# Reading the interface between an antibody and a nucleotidyltransferase

The target is a nucleotidyltransferase from Candidatus Shapirobacteria, or possibly one domain of it: MYNGDRKVSKKDLIIAKEYLLWLKKNGVRFNKGYIFGSRAKGTARKDSDLDICIVSDDFGKDLHDQRVELMNLSMKISDIIEPHPMTTVDFNDKYNTLAYEVKKWGVVV

The starting binder is an antibody Fv, with heavy and light variable domains: VH: EVQLVESGGGVVQPGGSLRLSCAASGFSIKDDYVHWVRQAPGKGLEWVSVIFTILGPAYYADSVKGRFSISRDDSKNSLYLQMNSLRTEDTALYYCAKLLFLGVSVDDDDEEDEDVWGQGTTVTVSS VL: QSVLTQPPSASGTPGQRVTISCSGSSSDIGDDDVNWYQQLPGTAPKLLIYSNNKRPSGVPDRFSGSKSGTSASLAISGLQSEDEADYYCAAVDVHGITVFGGGTKLTVL

The site is mostly helical, mixing charged target residues such as K10, K17, E18 and K25 with hydrophobic ones such as I14, I15, L21, W22 and I77. Each chain is numbered sequentially, without an antibody numbering scheme. All structures and binding effects here are computed, not measured.

Each round mutates the parent sequence, meaning the best design so far. We begin with an Fv that cannot be placed reliably on the target.

## Round 1

How is binding affected by heavy P57→E? Very favorably, the prediction says. The Fv now has a credible pose, in which this CDR-H2 glutamate forms a salt bridge with target K25. Charge pairing plausibly helps, though removing proline may also free the loop. E57 joins the parent sequence.

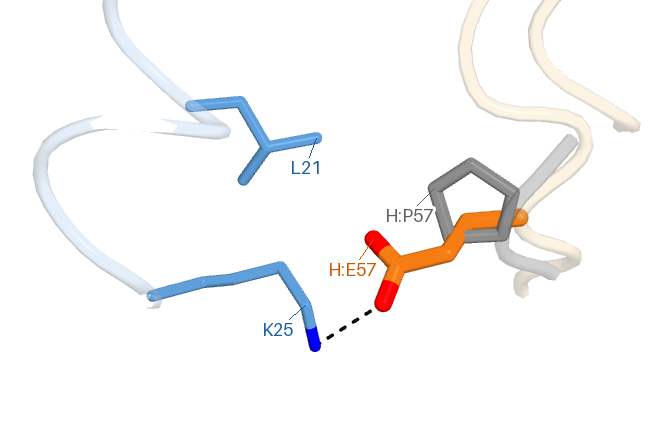
Heavy P57→E beside target L21 and K25, with the old side chain gray, the new one orange and target residues blue. Only one of the repeated predictions is pictured each time, with dashes for its possible hydrogen bonds; the text follows the consensus of the predictions, so the two can differ.

## Round 2

Could heavy L55→V weaken the interaction? Yes, it is predicted to. In CDR-H2, leucine lies against target E18, L21, W22, K76 and I77. Valine keeps the backbone hydrogen bond to E18 but nestles only against W22, apparently too short to cover the patch. Heavy D32 also loses its packing with target K10. Leucine stays.

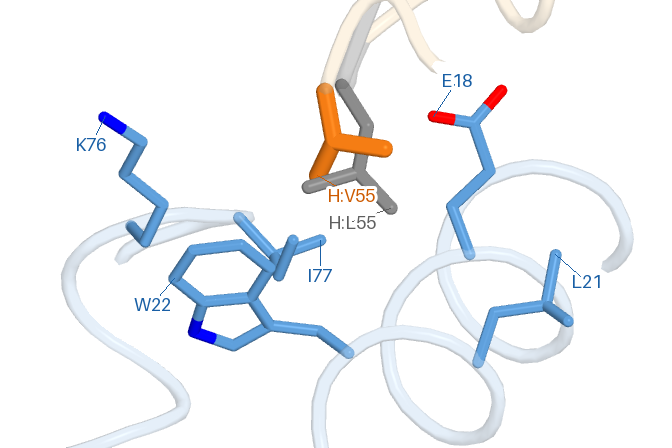
Heavy L55→V among target E18, L21, W22, K76 and I77.

## Round 3

After heavy Y33→D, how well does the Fv bind? Probably far less well, and the modelled pose becomes unreliable. The CDR-H1 tyrosine rests against target I14 and E18 and hydrogen-bonds to E18. Aspartate removes the ring and would put negative charge near that glutamate, so both changes may hurt. We keep tyrosine.

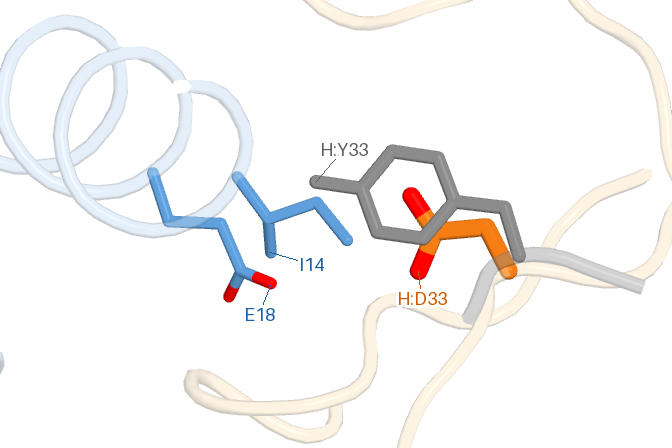
Heavy Y33→D with target I14 and E18.

## Round 4

True or false: heavy F52→E with heavy L55→R binds less tightly than the parent sequence. True, as predicted. In CDR-H2, position 52 loses target L21 and brings an acid close to target E18. Arginine at 55 gives up L21 and K76 and approaches the likewise positive K25. Contacts from heavy D32, heavy E57 and light V94 also drop away. Either repulsion could be responsible, and neither mutation is kept.

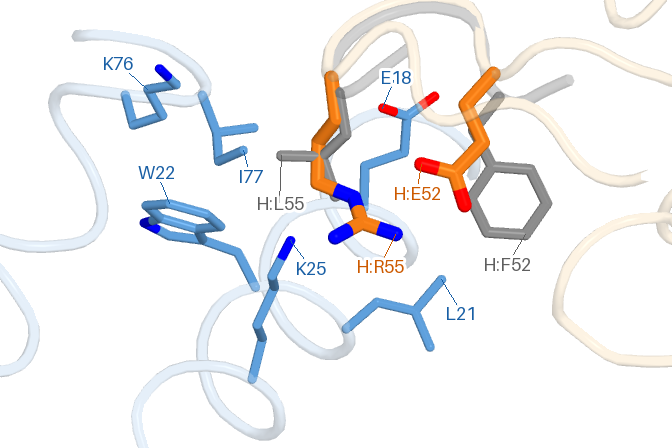
Heavy F52→E and L55→R near target E18, L21, W22 and K25.

## Round 5

What do heavy I54→L and heavy F101→N do to binding? They lower it in the model. At 54, in CDR-H2, leucine trades target I77 for I14 while holding I15 and E18. In CDR-H3, phenylalanine leans on target K10 and I14, whereas asparagine only grazes K17. Heavy D32's packing with K10 goes too. Losing the ring may matter, but the effects cannot be separated. Both are dropped.

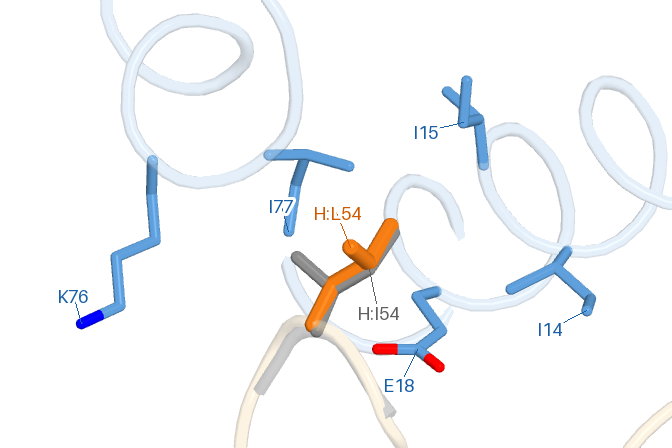
Heavy I54→L among target I14, I15, E18 and I77.

## Round 6

Could heavy D32→L together with heavy L55→M weaken the interaction? Yes, the predicted loss is large. Leucine at 32, in CDR-H1, still touches target K10 but cannot form aspartate's salt bridge. Methionine retains W22, I77 and the backbone bond to E18, but no other packing. The pose shifts and heavy E112 pairs with K10, evidently without making up the loss. We cannot apportion the blame, and the parent sequence stands.

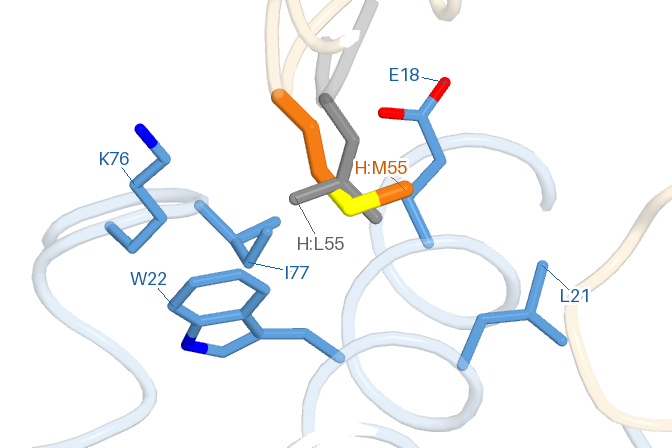
Heavy L55→M among target E18, L21, W22, K76 and I77.

## Round 7

With heavy Y33→T, how well does the Fv bind? Probably less well than before. Threonine has a hydroxyl but seemingly lacks the reach to use it: the contacts with target I14 and E18 vanish, as does heavy D32's packing with K10. Even an uncharged replacement can be costly, so tyrosine remains.

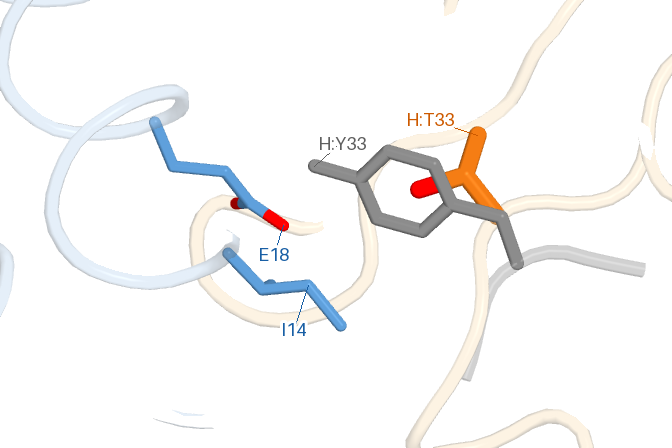
Heavy Y33→T with target I14 and E18.

## Round 8

True or false: heavy T53→A loosens binding. False; the computed binding is roughly equal. This CDR-H2 threonine hydrogen-bonds to target E18 through both backbone and side chain. Alanine keeps only the backbone bond, suggesting that the hydroxyl adds little. With no gain, the mutation is not adopted.

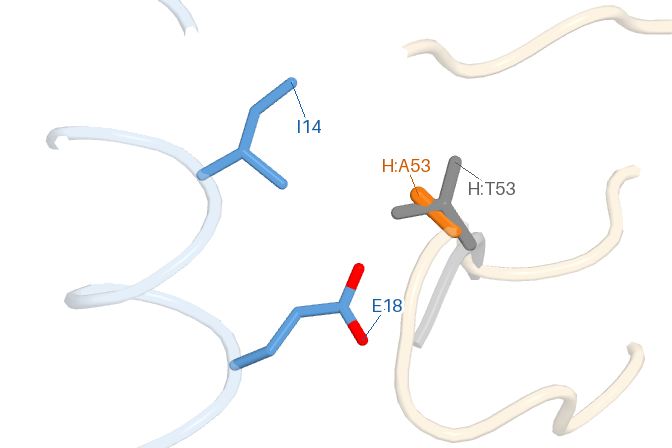
Heavy T53→A with target I14 and E18.

## Round 9

How does heavy Y33→F affect binding? Negatively, in the prediction. The ring still meets target I14 and E18, but the hydrogen bond to E18 is gone. New contacts, from light V94 to target V109 and from light H95 to L21 and K24, do not compensate. Position 33 appears to need both ring and hydroxyl, so we retain tyrosine.

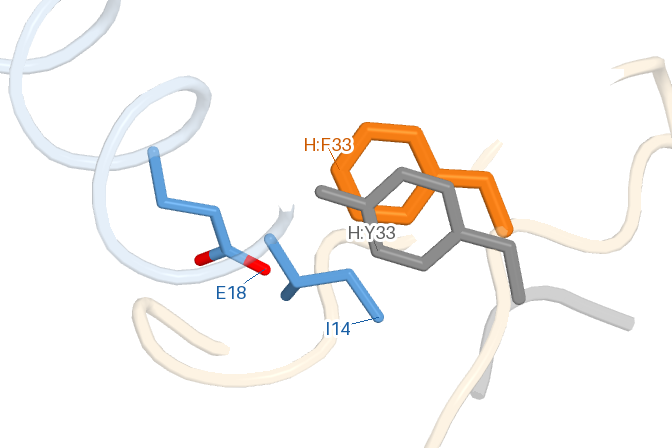
Heavy Y33→F with target I14 and E18.

## Round 10

Could heavy E111→L weaken the interaction? Unlikely; it should stay similar. Neither side chain at this CDR-H3 position touches the target consistently, which may be why such a sharp change in chemistry passes unnoticed. The parent sequence is unchanged.

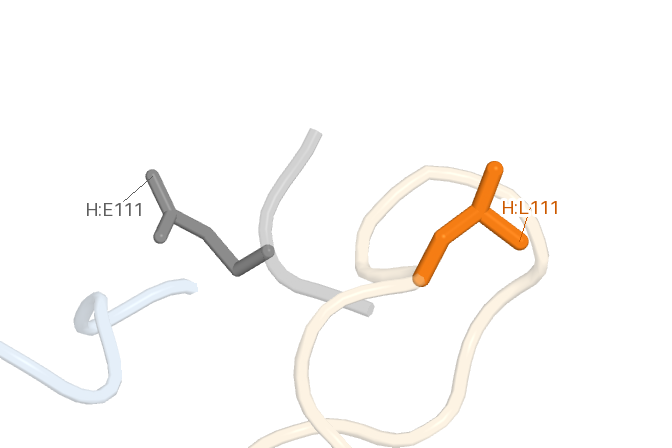
Heavy E111→L, with the old binder laid onto the new pose and no target residue close enough to draw.

## Round 11

After heavy F52→L, how well does the Fv bind? Probably better than before. Phenylalanine touches target E18 and L21, leucine only E18, so the contacts do not explain the gain. Perhaps a smaller, still uncharged side chain lets CDR-H2 settle more comfortably. L52 enters the parent sequence.

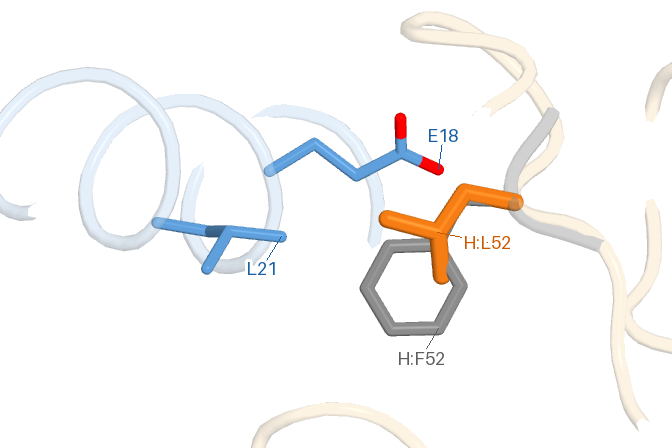
Heavy F52→L with target E18 and L21.

## Round 12

True or false: heavy Y59→R binds less tightly than the new parent sequence. False; the two are predicted to be about level. Both side chains merely brush target L21, suggesting that this CDR-H2 position is peripheral. Heavy L52 slips away from E18 at no apparent cost. Tyrosine stays.

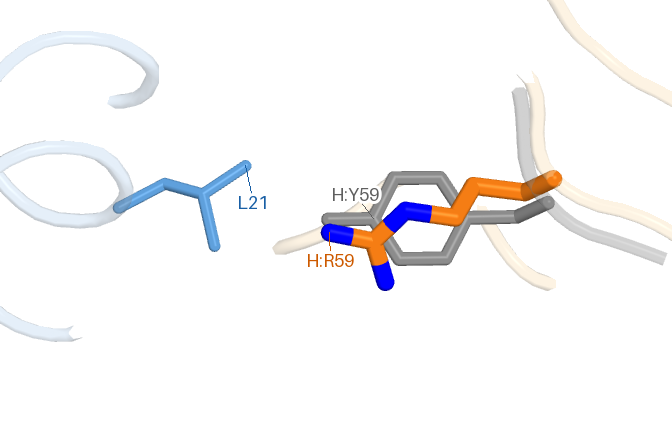
Heavy Y59→R beside target L21.

## Round 13

How is binding affected by light V94→I? Hardly at all, by the model's estimate. Valine in CDR-L3 skims target K17, and isoleucine skims K17 and V109. Such glancing contact presumably offers little to an extra carbon. We stay with valine.

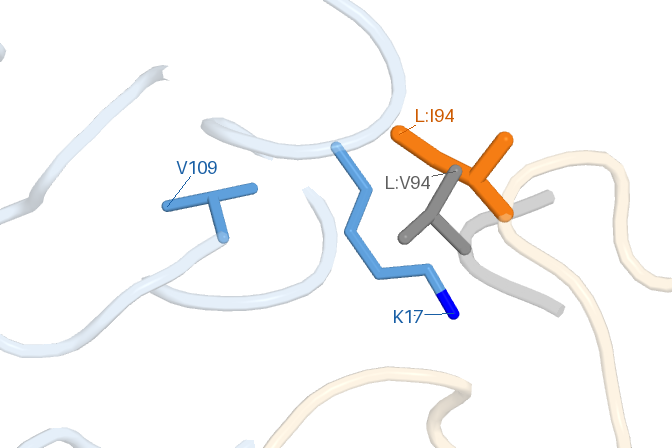
Light V94→I with target K17 and V109.

## Round 14

Could heavy I54→V weaken the interaction? Yes, it likely does. Valine preserves the backbone bond to target E18 and still meets E18 and I77, but no longer reaches I15. Here the extra carbon seems to fill useful hydrophobic space, and isoleucine is retained.

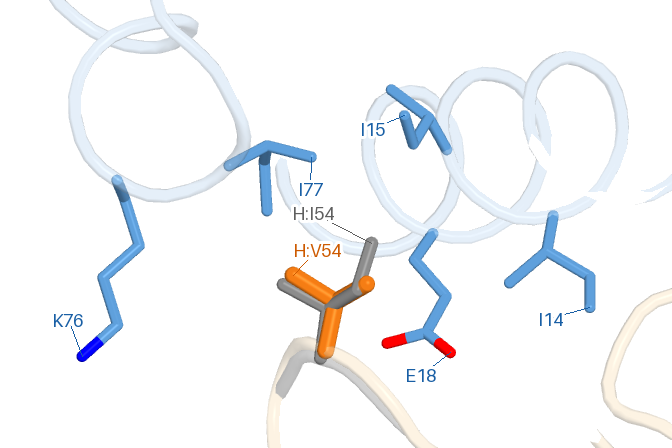
Heavy I54→V among target I14, I15, E18 and I77.

## Round 15

After heavy D32→E and heavy I54→V, how well does the Fv bind? Probably less well than the parent sequence. Glutamate keeps the salt bridge with target K10, though not aspartate's packing, and valine again misses I15. Valine alone is already unfavorable, so we learn only that glutamate does not rescue it. Neither carries forward.

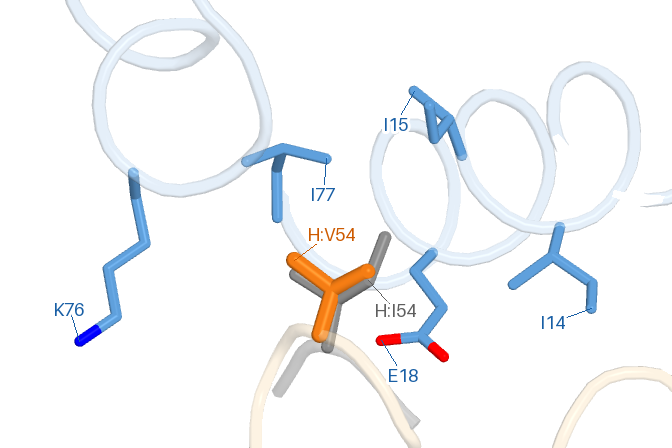
Heavy I54→V, from the double mutant, near target I15, E18 and I77.

## Round 16

True or false: heavy T53→I with light D31→A binds less tightly than the parent sequence. False; it is predicted to bind more tightly. Isoleucine gives up the side-chain hydrogen bond to target E18, keeps the backbone one and gains contact with I14. Light position 31, in CDR-L1, makes no lasting contact before or after. The pose shifts, and heavy L55 leaves L21. Covering I14 is a plausible benefit, but neither mutation is tested alone. Both are kept.

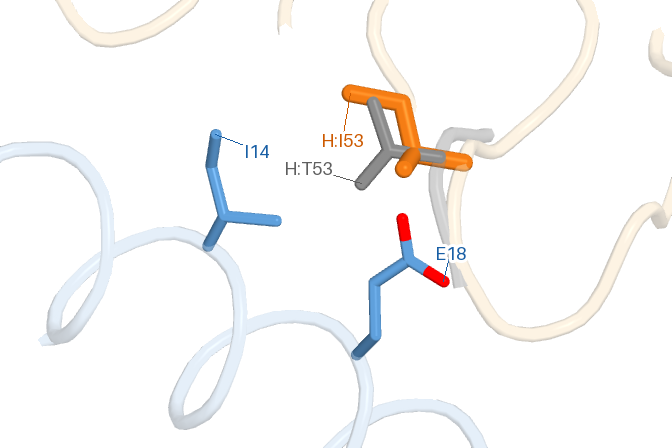
Heavy T53→I with target I14 and E18.

## What the target wants

The best design carries heavy F52→L, T53→I and P57→E, plus light D31→A. It has a confidently modelled interface and is predicted to bind far better than the start.

Its sequence is: VH: EVQLVESGGGVVQPGGSLRLSCAASGFSIKDDYVHWVRQAPGKGLEWVSVILIILGEAYYADSVKGRFSISRDDSKNSLYLQMNSLRTEDTALYYCAKLLFLGVSVDDDDEEDEDVWGQGTTVTVSS VL: QSVLTQPPSASGTPGQRVTISCSGSSSDIGADDVNWYQQLPGTAPKLLIYSNNKRPSGVPDRFSGSKSGTSASLAISGLQSEDEADYYCAAVDVHGITVFGGGTKLTVL

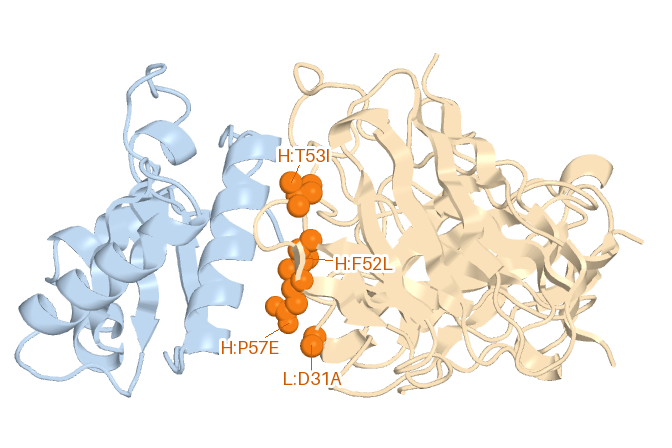
The final complex, with the target pale blue, the binder pale orange and side chains that differ from the start as orange spheres.

The predictions favor a hydrophobic CDR-H2 with leucine at heavy 52 and 55 and isoleucine at 53 and 54. This stretch covers target I14, I15, W22 and I77, while the backbone of 53 to 55 hydrogen-bonds to E18. Heavy 33 is best left as tyrosine, which serves both I14 and E18.

Around that core, the modelled interface pairs acids with target lysines: heavy E57 with K25, D32 and D113 with K10, and D109 with K7. Heavy F101, L102 and V104 cover target L13 and K17, and light V94 and H95 meet L21, although most of these are not tested individually.

The predictions argue against shortening heavy 54 or 55 and against removing the ring or hydroxyl at 33. More tentatively, they discourage acids beside target E18, bases beside K25 and loss of the acid at heavy 32. The substitutions tried at heavy 59, heavy 111 and light 94, which are peripheral or out of contact, make little predicted difference.